Tuning a minibinder against a Gfo/Idh/MocA family protein

The starting design is a 63-residue minibinder that lays two helices against a Gfo/Idh/MocA family protein from Aliarcobacter cryaerophilus. The first helix supplies most of the largely nonpolar interface. All structures and binding effects described here are computed predictions, not measurements.

Target sequence: MSSGEIGEVLFINSTRKSLGQFRKDVSSMWDLAVHDLSIIDYLMDGKNPTSIKASGDKFYNPKESITFVNLKYENFSVHLESNWLSPIKERNITIVGSKKMLVYEDLKLENKLTVYEKNVEVVSGENITDENYLVKINEFGTYSPYIKPEDALYNSVEHFRTSIINQTQSLSNPSQAIRVHKILEIADNNMNM

Starting design: HLSKFEIKLLLAVEYGMLLYEYFRLKEELKNDPKNAKEIEKRIKEVEEKMQQVEDAFEEVKNQ

The two are predicted to dock like this:
């Protein structure tokens, strides 16, 4: 996936974890990964992953209380952690691009999005061997765009919203909900395989 | 300023929160039919917000 200023997406990691709120009727994956899968599906414009794998463990619960989902897309991988047994509360997504890297930290009050202007360059040629392999790390800066704390998405695109007053009633995309649910079903069926 | 991808990511995060709430309310509706009208009202409110995010996404996509 090419994204202009970020370059090609190479890897996406997302973590949703805290301590508590065990549920007997669902796993931590079904409880938490809906958020992350919805984000990924939206970023991919509804393209399906080519591989869906999961692992998890059932601590203190009849269903998994700690789960990890790994997705493959054509040119990159996604890793999701859904965890009810963490002493540290996190809701973070990291997107590694070939030109820039992004971190979104949902729990921060301000500066939720941080842009790292960093990339990796292989300097010494097309055939990688021990003798000709050199990696250069380029760093040009780090910044956090201003985003208002409340419902920051609406505020960051406010001028777009004011232009849709009389717009079509494009319905909710129920096929996204169907795709996310299907990914969860496949991940659950593949648990620990 | 925000790039198109950064705006897309922020919109996707909002949509993920809304889709999660949508799934939760659908399950709540199955398990608490006595309050079905109230739960259906909340589902409609979430659907309207999801539509707003989709409309904003289409605006960014066409820029």
């Amino acid at each position: 996936m090419s994204s202009g200023e970020i370059g090609e997406v190479l890897f996406i990691n997302s973590t949703r974890k805290s301590l508590g709120q065990f549920r007997k009727d669902v796993s931590s994956m079904w409880d938490l990964a809906v958020h992350d899968l919805s984000i990924i599906d939206y970023l991919m414009d509804g393209k399906n992953p080519t591989s869906i794998k999961a692992s998890g463990d059932k601590f203190y619960n009849p269903k998994e209380s700690i789960t990890f989902v790994n997705l493959k897309y054509e040119n990159f991988s996604v890793h999701l952690e859904s965890n009810w047994l963490s002493p540290i509360k996190e809701r973070n997504i990291t997107i590694v691009g070939s030109k820039k890297m992004l971190v979104y930290e949902d729990l921060k009050l301000e500066n939720k999005l941080t842009v790292y202007e960093k990339n990796v360059e292989v300097v010494s040629g097309e055939n990688i061997t021990d003798e000709n392999y050199l990696v250069k790390i380029n760093e040009f800066g780090t910044y956090s765009p201003y985003i208002k704390p409340e419902d920051a998405l609406y505020n960051s695109v406010e001028h777009f919203r004011t232009s849709i007053i009389n717009q079509t009633q494009s319905l909710s995309n129920p096929s996204q909900a169907i795709r996310v649910h299907k990914i969860l079903e496949i991940a659950d069926n593949n648990m620990n395989m | 300023h925000l790039s198109k991808f950064e705006i897309k990511l922020l919109l996707a995060v909002e949509y993920g929160m809304l889709l999660y709430e949508y799934f939760r309310l659908k399950e709540e509706l199955k398990n608490d039919p006595k309050n079905a009208k109230e739960i259906e009202k909340r589902i409609k409110e979430v659907e309207e917000k999801m539509q707003q995010v989709e409309d904003a996404f289409e605006e960014v996509k066409n820029q």

Each design makes one or more swaps in the parent sequence, the best binder so far. Residues belong to the binder unless identified as the target's.

Y15, on the first helix, rests against target Y42 and hydrogen-bonds to target Q176. Is the Y15→F design predicted to bind less or more avidly than the parent sequence?

Result: About equally avidly, so the parent stays. Phenylalanine loses the hydrogen bond but still touches both residues, suggesting that the ring matters more than its hydroxyl.

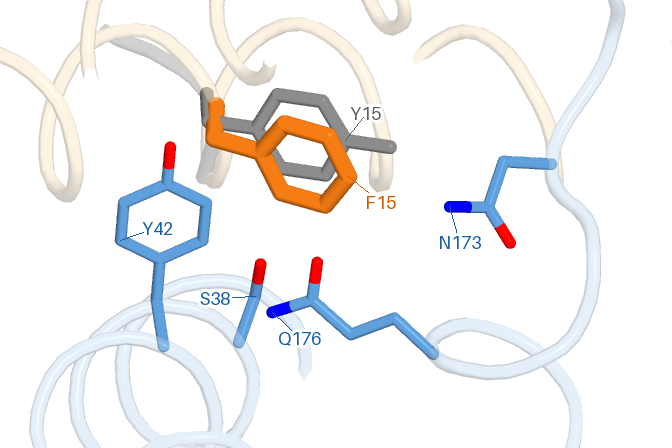
Y15→F beside target Y42 and Q176, with the old side chain gray, the new one orange and target residues blue. Throughout, dashed lines are the polar contacts of just the one model drawn; the discussion ignores those that don't recur across predictions.

G16, midway along the first helix, grazes target H35, S38 and I39. Does G16→P raise, lower or preserve predicted binding?

Result: It lowers it sharply, and no reliable bound structure emerges. Proline lacks a backbone NH and probably distorts the main binding helix.

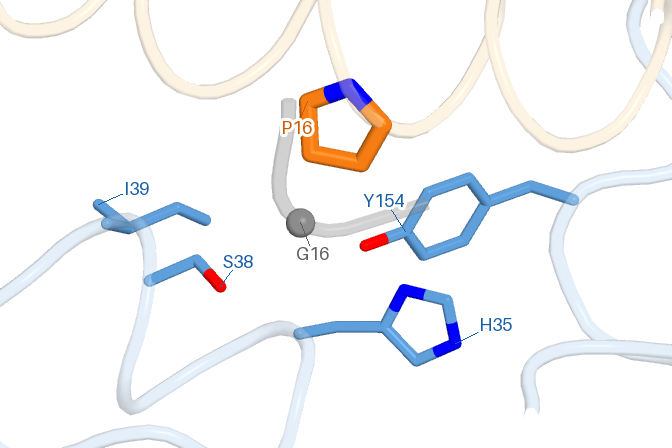
G16→P near target H35, S38 and I39.

On the first helix, L11 brushes target L153, A12 nestles among target I39, Y42 and L43, and F23 meets target V34, A177 and H181. Is L11→M + A12→V + F23→M likely to gain or lose affinity?

Result: Likely to lose a great deal. The binder cannot be placed with confidence. Crowding at position 12 or loss of the ring at 23 could contribute, but neither swap is isolated.

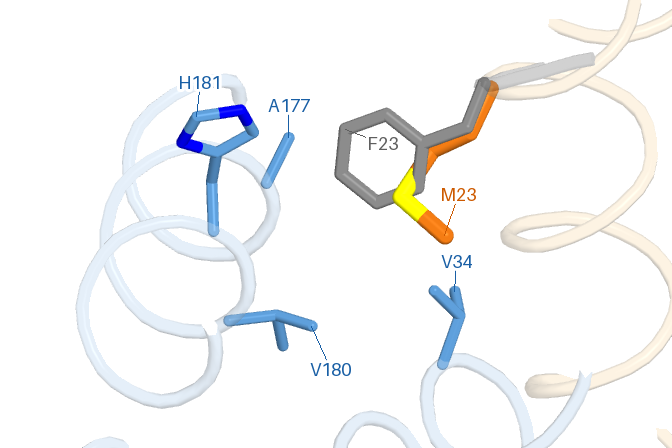
F23→M, laid onto the earlier design's pose, with target V34, A177, V180 and H181.

K8, on the first helix, forms a salt bridge with target D45 and a hydrogen bond to the backbone of target L43. Farther along, R24 lies near the similarly charged target R23. Quick question: does K8→F + R24→K improve predicted binding?

Result: No, it is expected to bind worse, and its placement is uncertain. Phenylalanine can make neither of K8's polar bonds, a plausible cost, while lysine keeps the positive charge at 24.

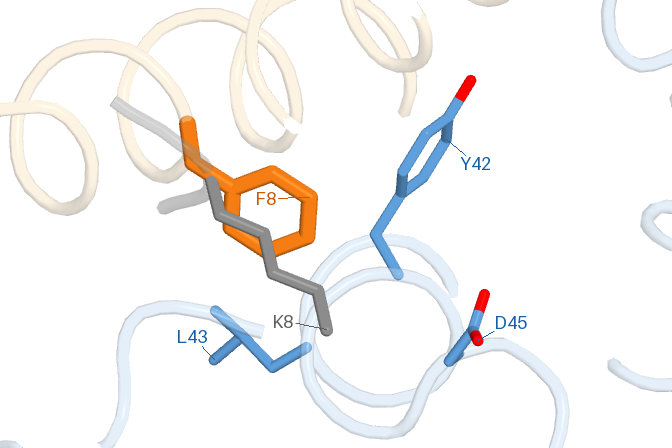
K8→F beside target Y42, L43 and D45.

L11 lightly touches target L153, E14 leans on that same residue, and F23 contacts target V34, A177 and H181. Compared with the parent sequence, does L11→M + E14→I + F23→L have improved modelled binding?

Result: No, it is on a par, and the parent stays. The binder shifts, bringing M11 to target Y42 and I14 to target V157. L23 keeps only target V34, and Y15 loses its hydrogen bond. Gains and losses may cancel.

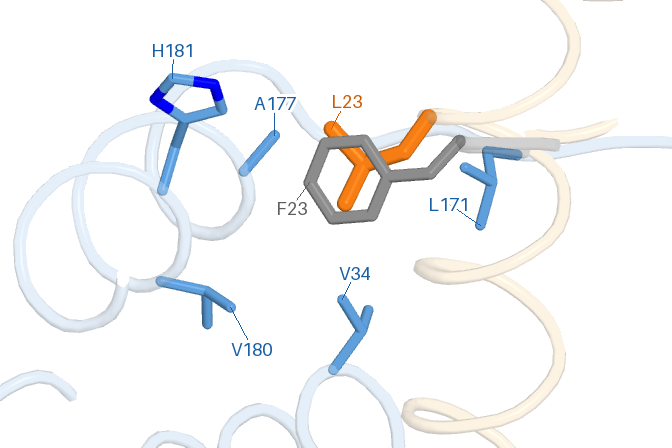
F23→L with target V34, A177 and H181.

A12 sits against target I39, Y42 and L43, while K49, on the second helix, skims target Y154. Is A12→V + K49→R predicted to bind less or more avidly?

Result: Far less avidly, with no dependable pose. Both designs containing V12 have fared badly, hinting that branched valine does not fit where alanine does, though other swaps accompany it each time.

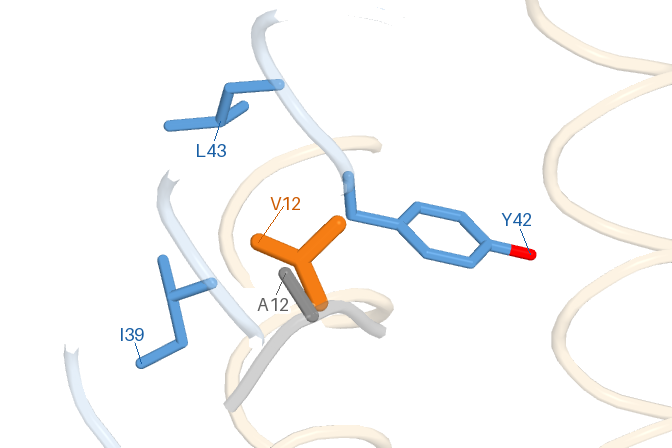
A12→V among target I39, Y42 and L43.

L19, on the first helix, lies against target S38, A177 and V180. Does L19→I raise, lower or preserve computed binding?

Result: It lowers it, leaving the bound arrangement unclear. Isoleucine matches leucine in size but branches nearer the backbone, so shape is the likely problem.

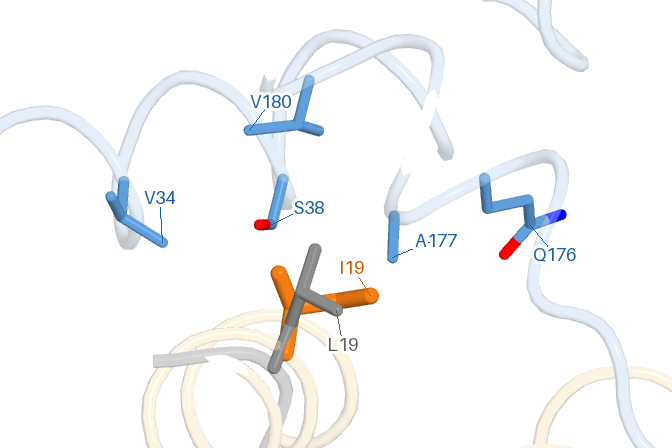
L19→I near target S38, A177 and V180.

Y15 contacts target Y42 and Q176, and E27, late in the first helix, sits near the likewise negative target D25. On the second helix, Q52 grazes target Y154 and R161. Is Y15→F + E27→R + Q52→G likely to gain or lose affinity?

Result: Likely to gain a great deal, and this becomes the parent sequence. F15 keeps the ring contacts, G52 brushes target S156, and R27 rests on target V26. Since Y15→F alone changes little, the other swaps probably matter. Relief of repulsion from target D25 may help, although R27 now neighbors the positive target R23.

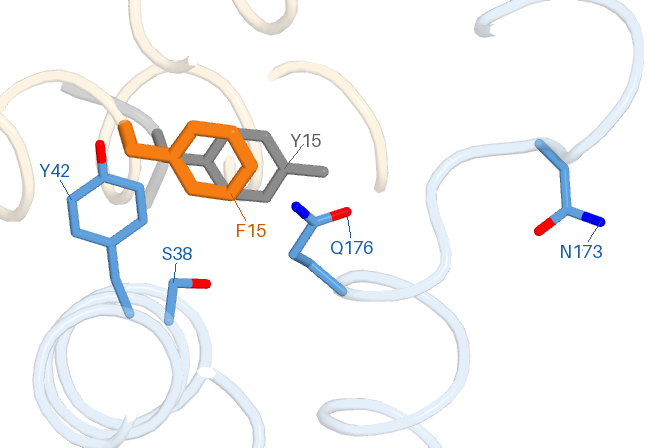
Y15→F with target S38, Y42, N173 and Q176.

V13, on the first helix, touches target Y104, and F23 covers target V34, A177, V180 and H181. E48, on the second, just reaches target Q169. Does V13→L + F23→Q + E48→A make predicted binding better?

Result: No, it makes it far worse, with no trustworthy pose. Polar glutamine may suit F23's mostly nonpolar patch poorly, and leucine could crowd position 13.

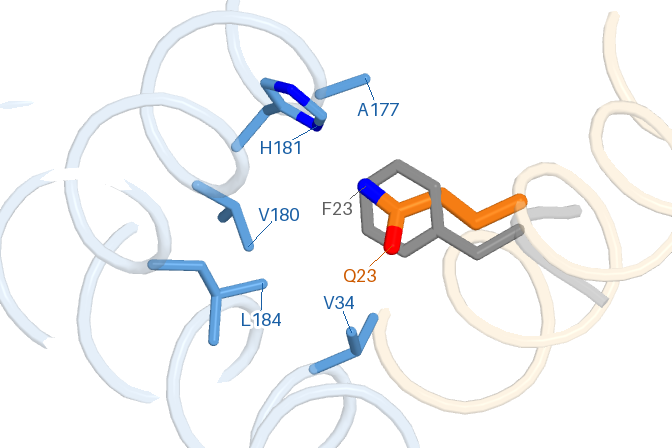
F23→Q facing target V34, A177, V180 and H181.

A12 adjoins target I39, Y42 and L43, Y22 on the same helix meets target P174 and A177, and E48 skims target Q169. Is A12→F + Y22→I + E48→M expected to improve on the parent's binding?

Result: No, predicted binding declines steeply, and the pose is unresolved. Another enlargement at 12 again suggests limited room, though losing Y22's ring could also hurt.

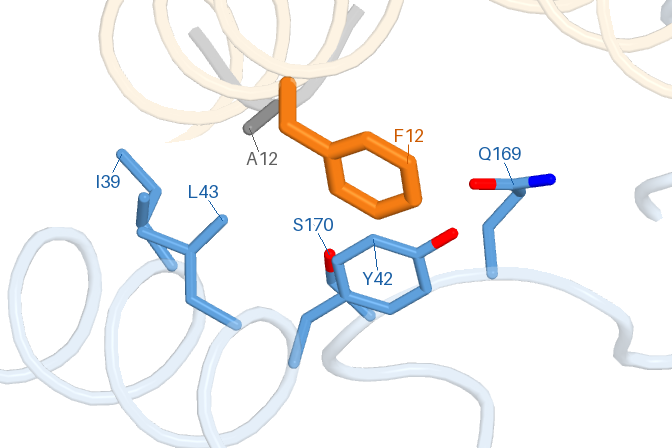
A12→F beside target I39, Y42 and L43.

E6, early in the first helix, lies along target L102 and L113. Is E6→D predicted to bind less or more avidly?

Result: Less avidly. The shorter aspartate forms a salt bridge with target K100 but leaves both leucines. That charge pair apparently cannot repay the lost packing.

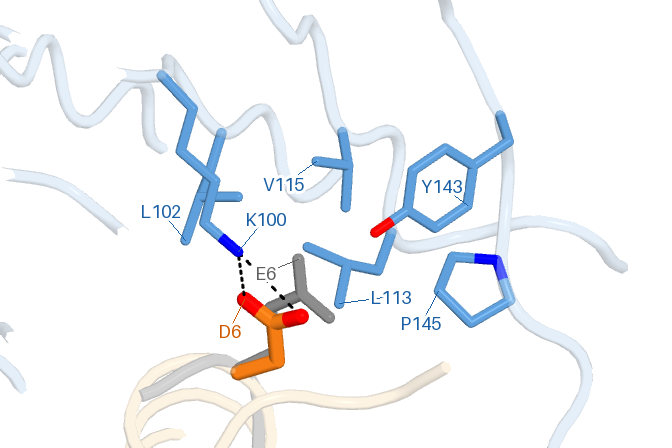
E6→D near target K100, L102 and L113.

On the second helix, E48 has only glancing contact with target Q169, and E54 hydrogen-bonds to target Q176. Does E48→N + E54→D raise, lower or preserve modelled binding?

Result: It raises it, and both swaps join the parent sequence. N48 hydrogen-bonds to target S170, and D54 to target Y42 and Q176. K44 also meets target S170, and V53 gains a backbone hydrogen bond with target Y42. Shorter polar side chains may seat this helix better, but the credit cannot be divided.

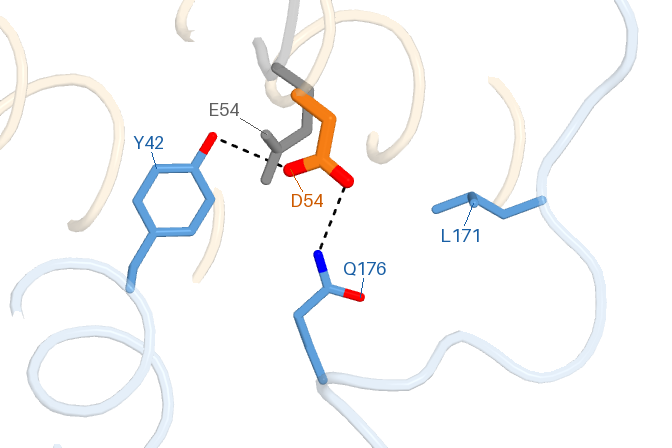
E54→D with target Y42, L171 and Q176.

F5, early in the first helix, sits among target M1, S3, I6, L43, I95 and L102. K8 engages target Y42, L43 and D45, while D55, on the second helix, touches target F160 and I164. Is F5→Y + K8→R + D55→E likely to gain or lose affinity?

Result: Likely to lose affinity. R8 keeps the polar bonds, and binder S3 gains a hydrogen bond to target E5. However, Y5 and L9 lose target L43, R8 loses target Y42, and E55 finds no lasting partner. Thinner packing may explain the decline.

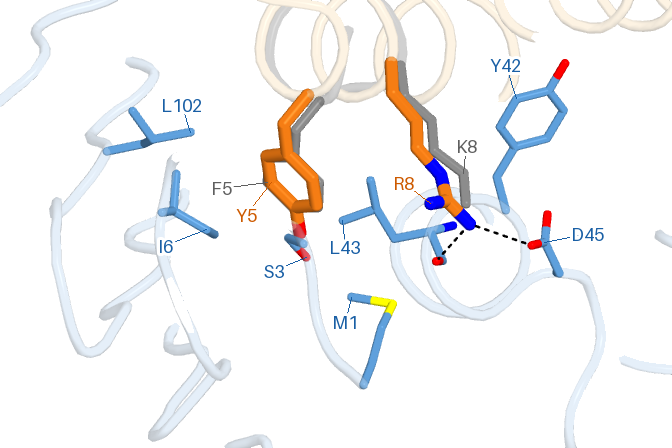
F5→Y + K8→R with target I6, Y42, L43, D45 and L102.

L19 contacts target S38, A177 and V180. Quick question: does L19→M make predicted binding better?

Result: Yes, it goes up, and M19 enters the parent sequence. Methionine keeps target S38 and A177 while trading target V180 for V34 and Q176. F23 reaches target L184, and E47 touches target P174 and hydrogen-bonds to the backbone of target N173. Packing of K44 on target S170 and D55 on target F160 is lost. A flexible, unbranched chain probably fits here better than either leucine or isoleucine.

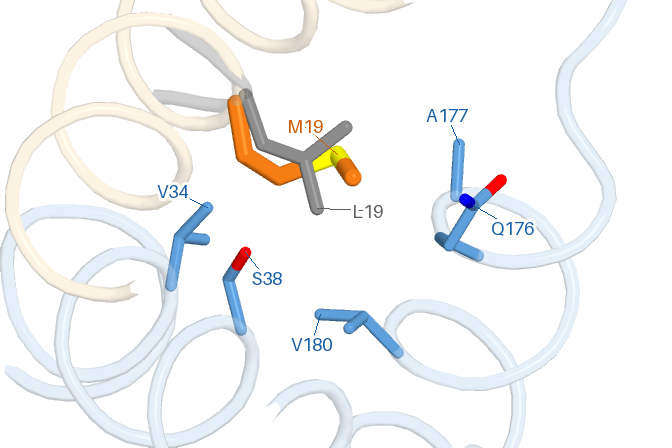
L19→M among target V34, S38, Q176, A177 and V180.

E6 rests against target L102 and L113. Compared with the parent sequence, does E6→I have improved computed binding?

Result: No, it is on a par, so E6 stays. Isoleucine retains only target L113, and E47 loses its hydrogen bond to target N173. Together with the aspartate result, this suggests that reaching the leucine patch matters more than negative charge.

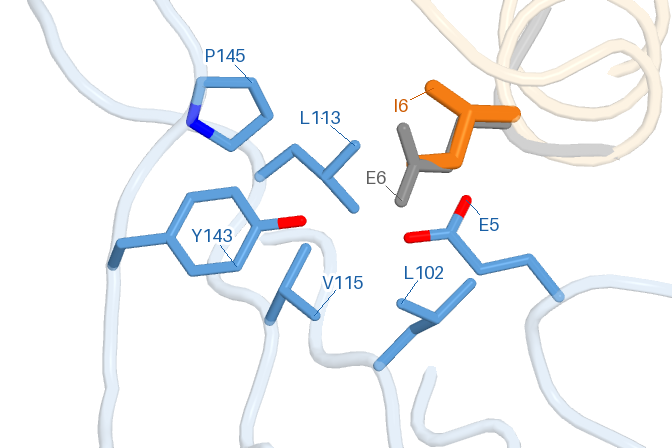
E6→I beside target L102 and L113.

The best design carries Y15→F + L19→M + E27→R + E48→N + Q52→G + E54→D. It has a confidently modelled interface and is predicted to bind far better than the starting design.

Final design: HLSKFEIKLLLAVEFGMLMYEYFRLKRELKNDPKNAKEIEKRIKEVENKMQGVDDAFEEVKNQ

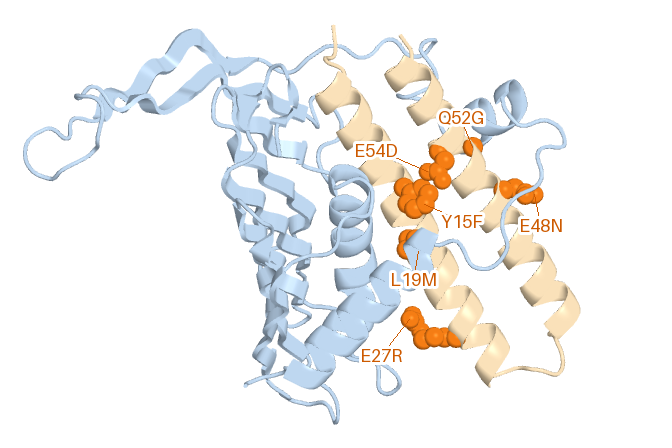
The final complex, with the target pale blue, the binder pale orange and side chains that differ from the start as orange spheres.

Against this target, the predictions favor an unbroken first helix with a nonpolar face: F5 near target L43 and I95, a small residue at 12, an aromatic ring at 15 against target Y42, methionine at 19, and a large hydrophobic residue at 23 beside target V34. Position 6 does best when it reaches target L113, and position 8 appears to want a positive charge for target D45.

They also favor R27 and G52 in combination with F15, and the short polar pair N48 and D54 facing target S170, Y42 and Q176. They disfavor proline at 16, isoleucine at 19 and aspartate at 6. Bulk at 12, phenylalanine at 8 and glutamine at 23 also look worth avoiding, although that evidence comes only from combined swaps.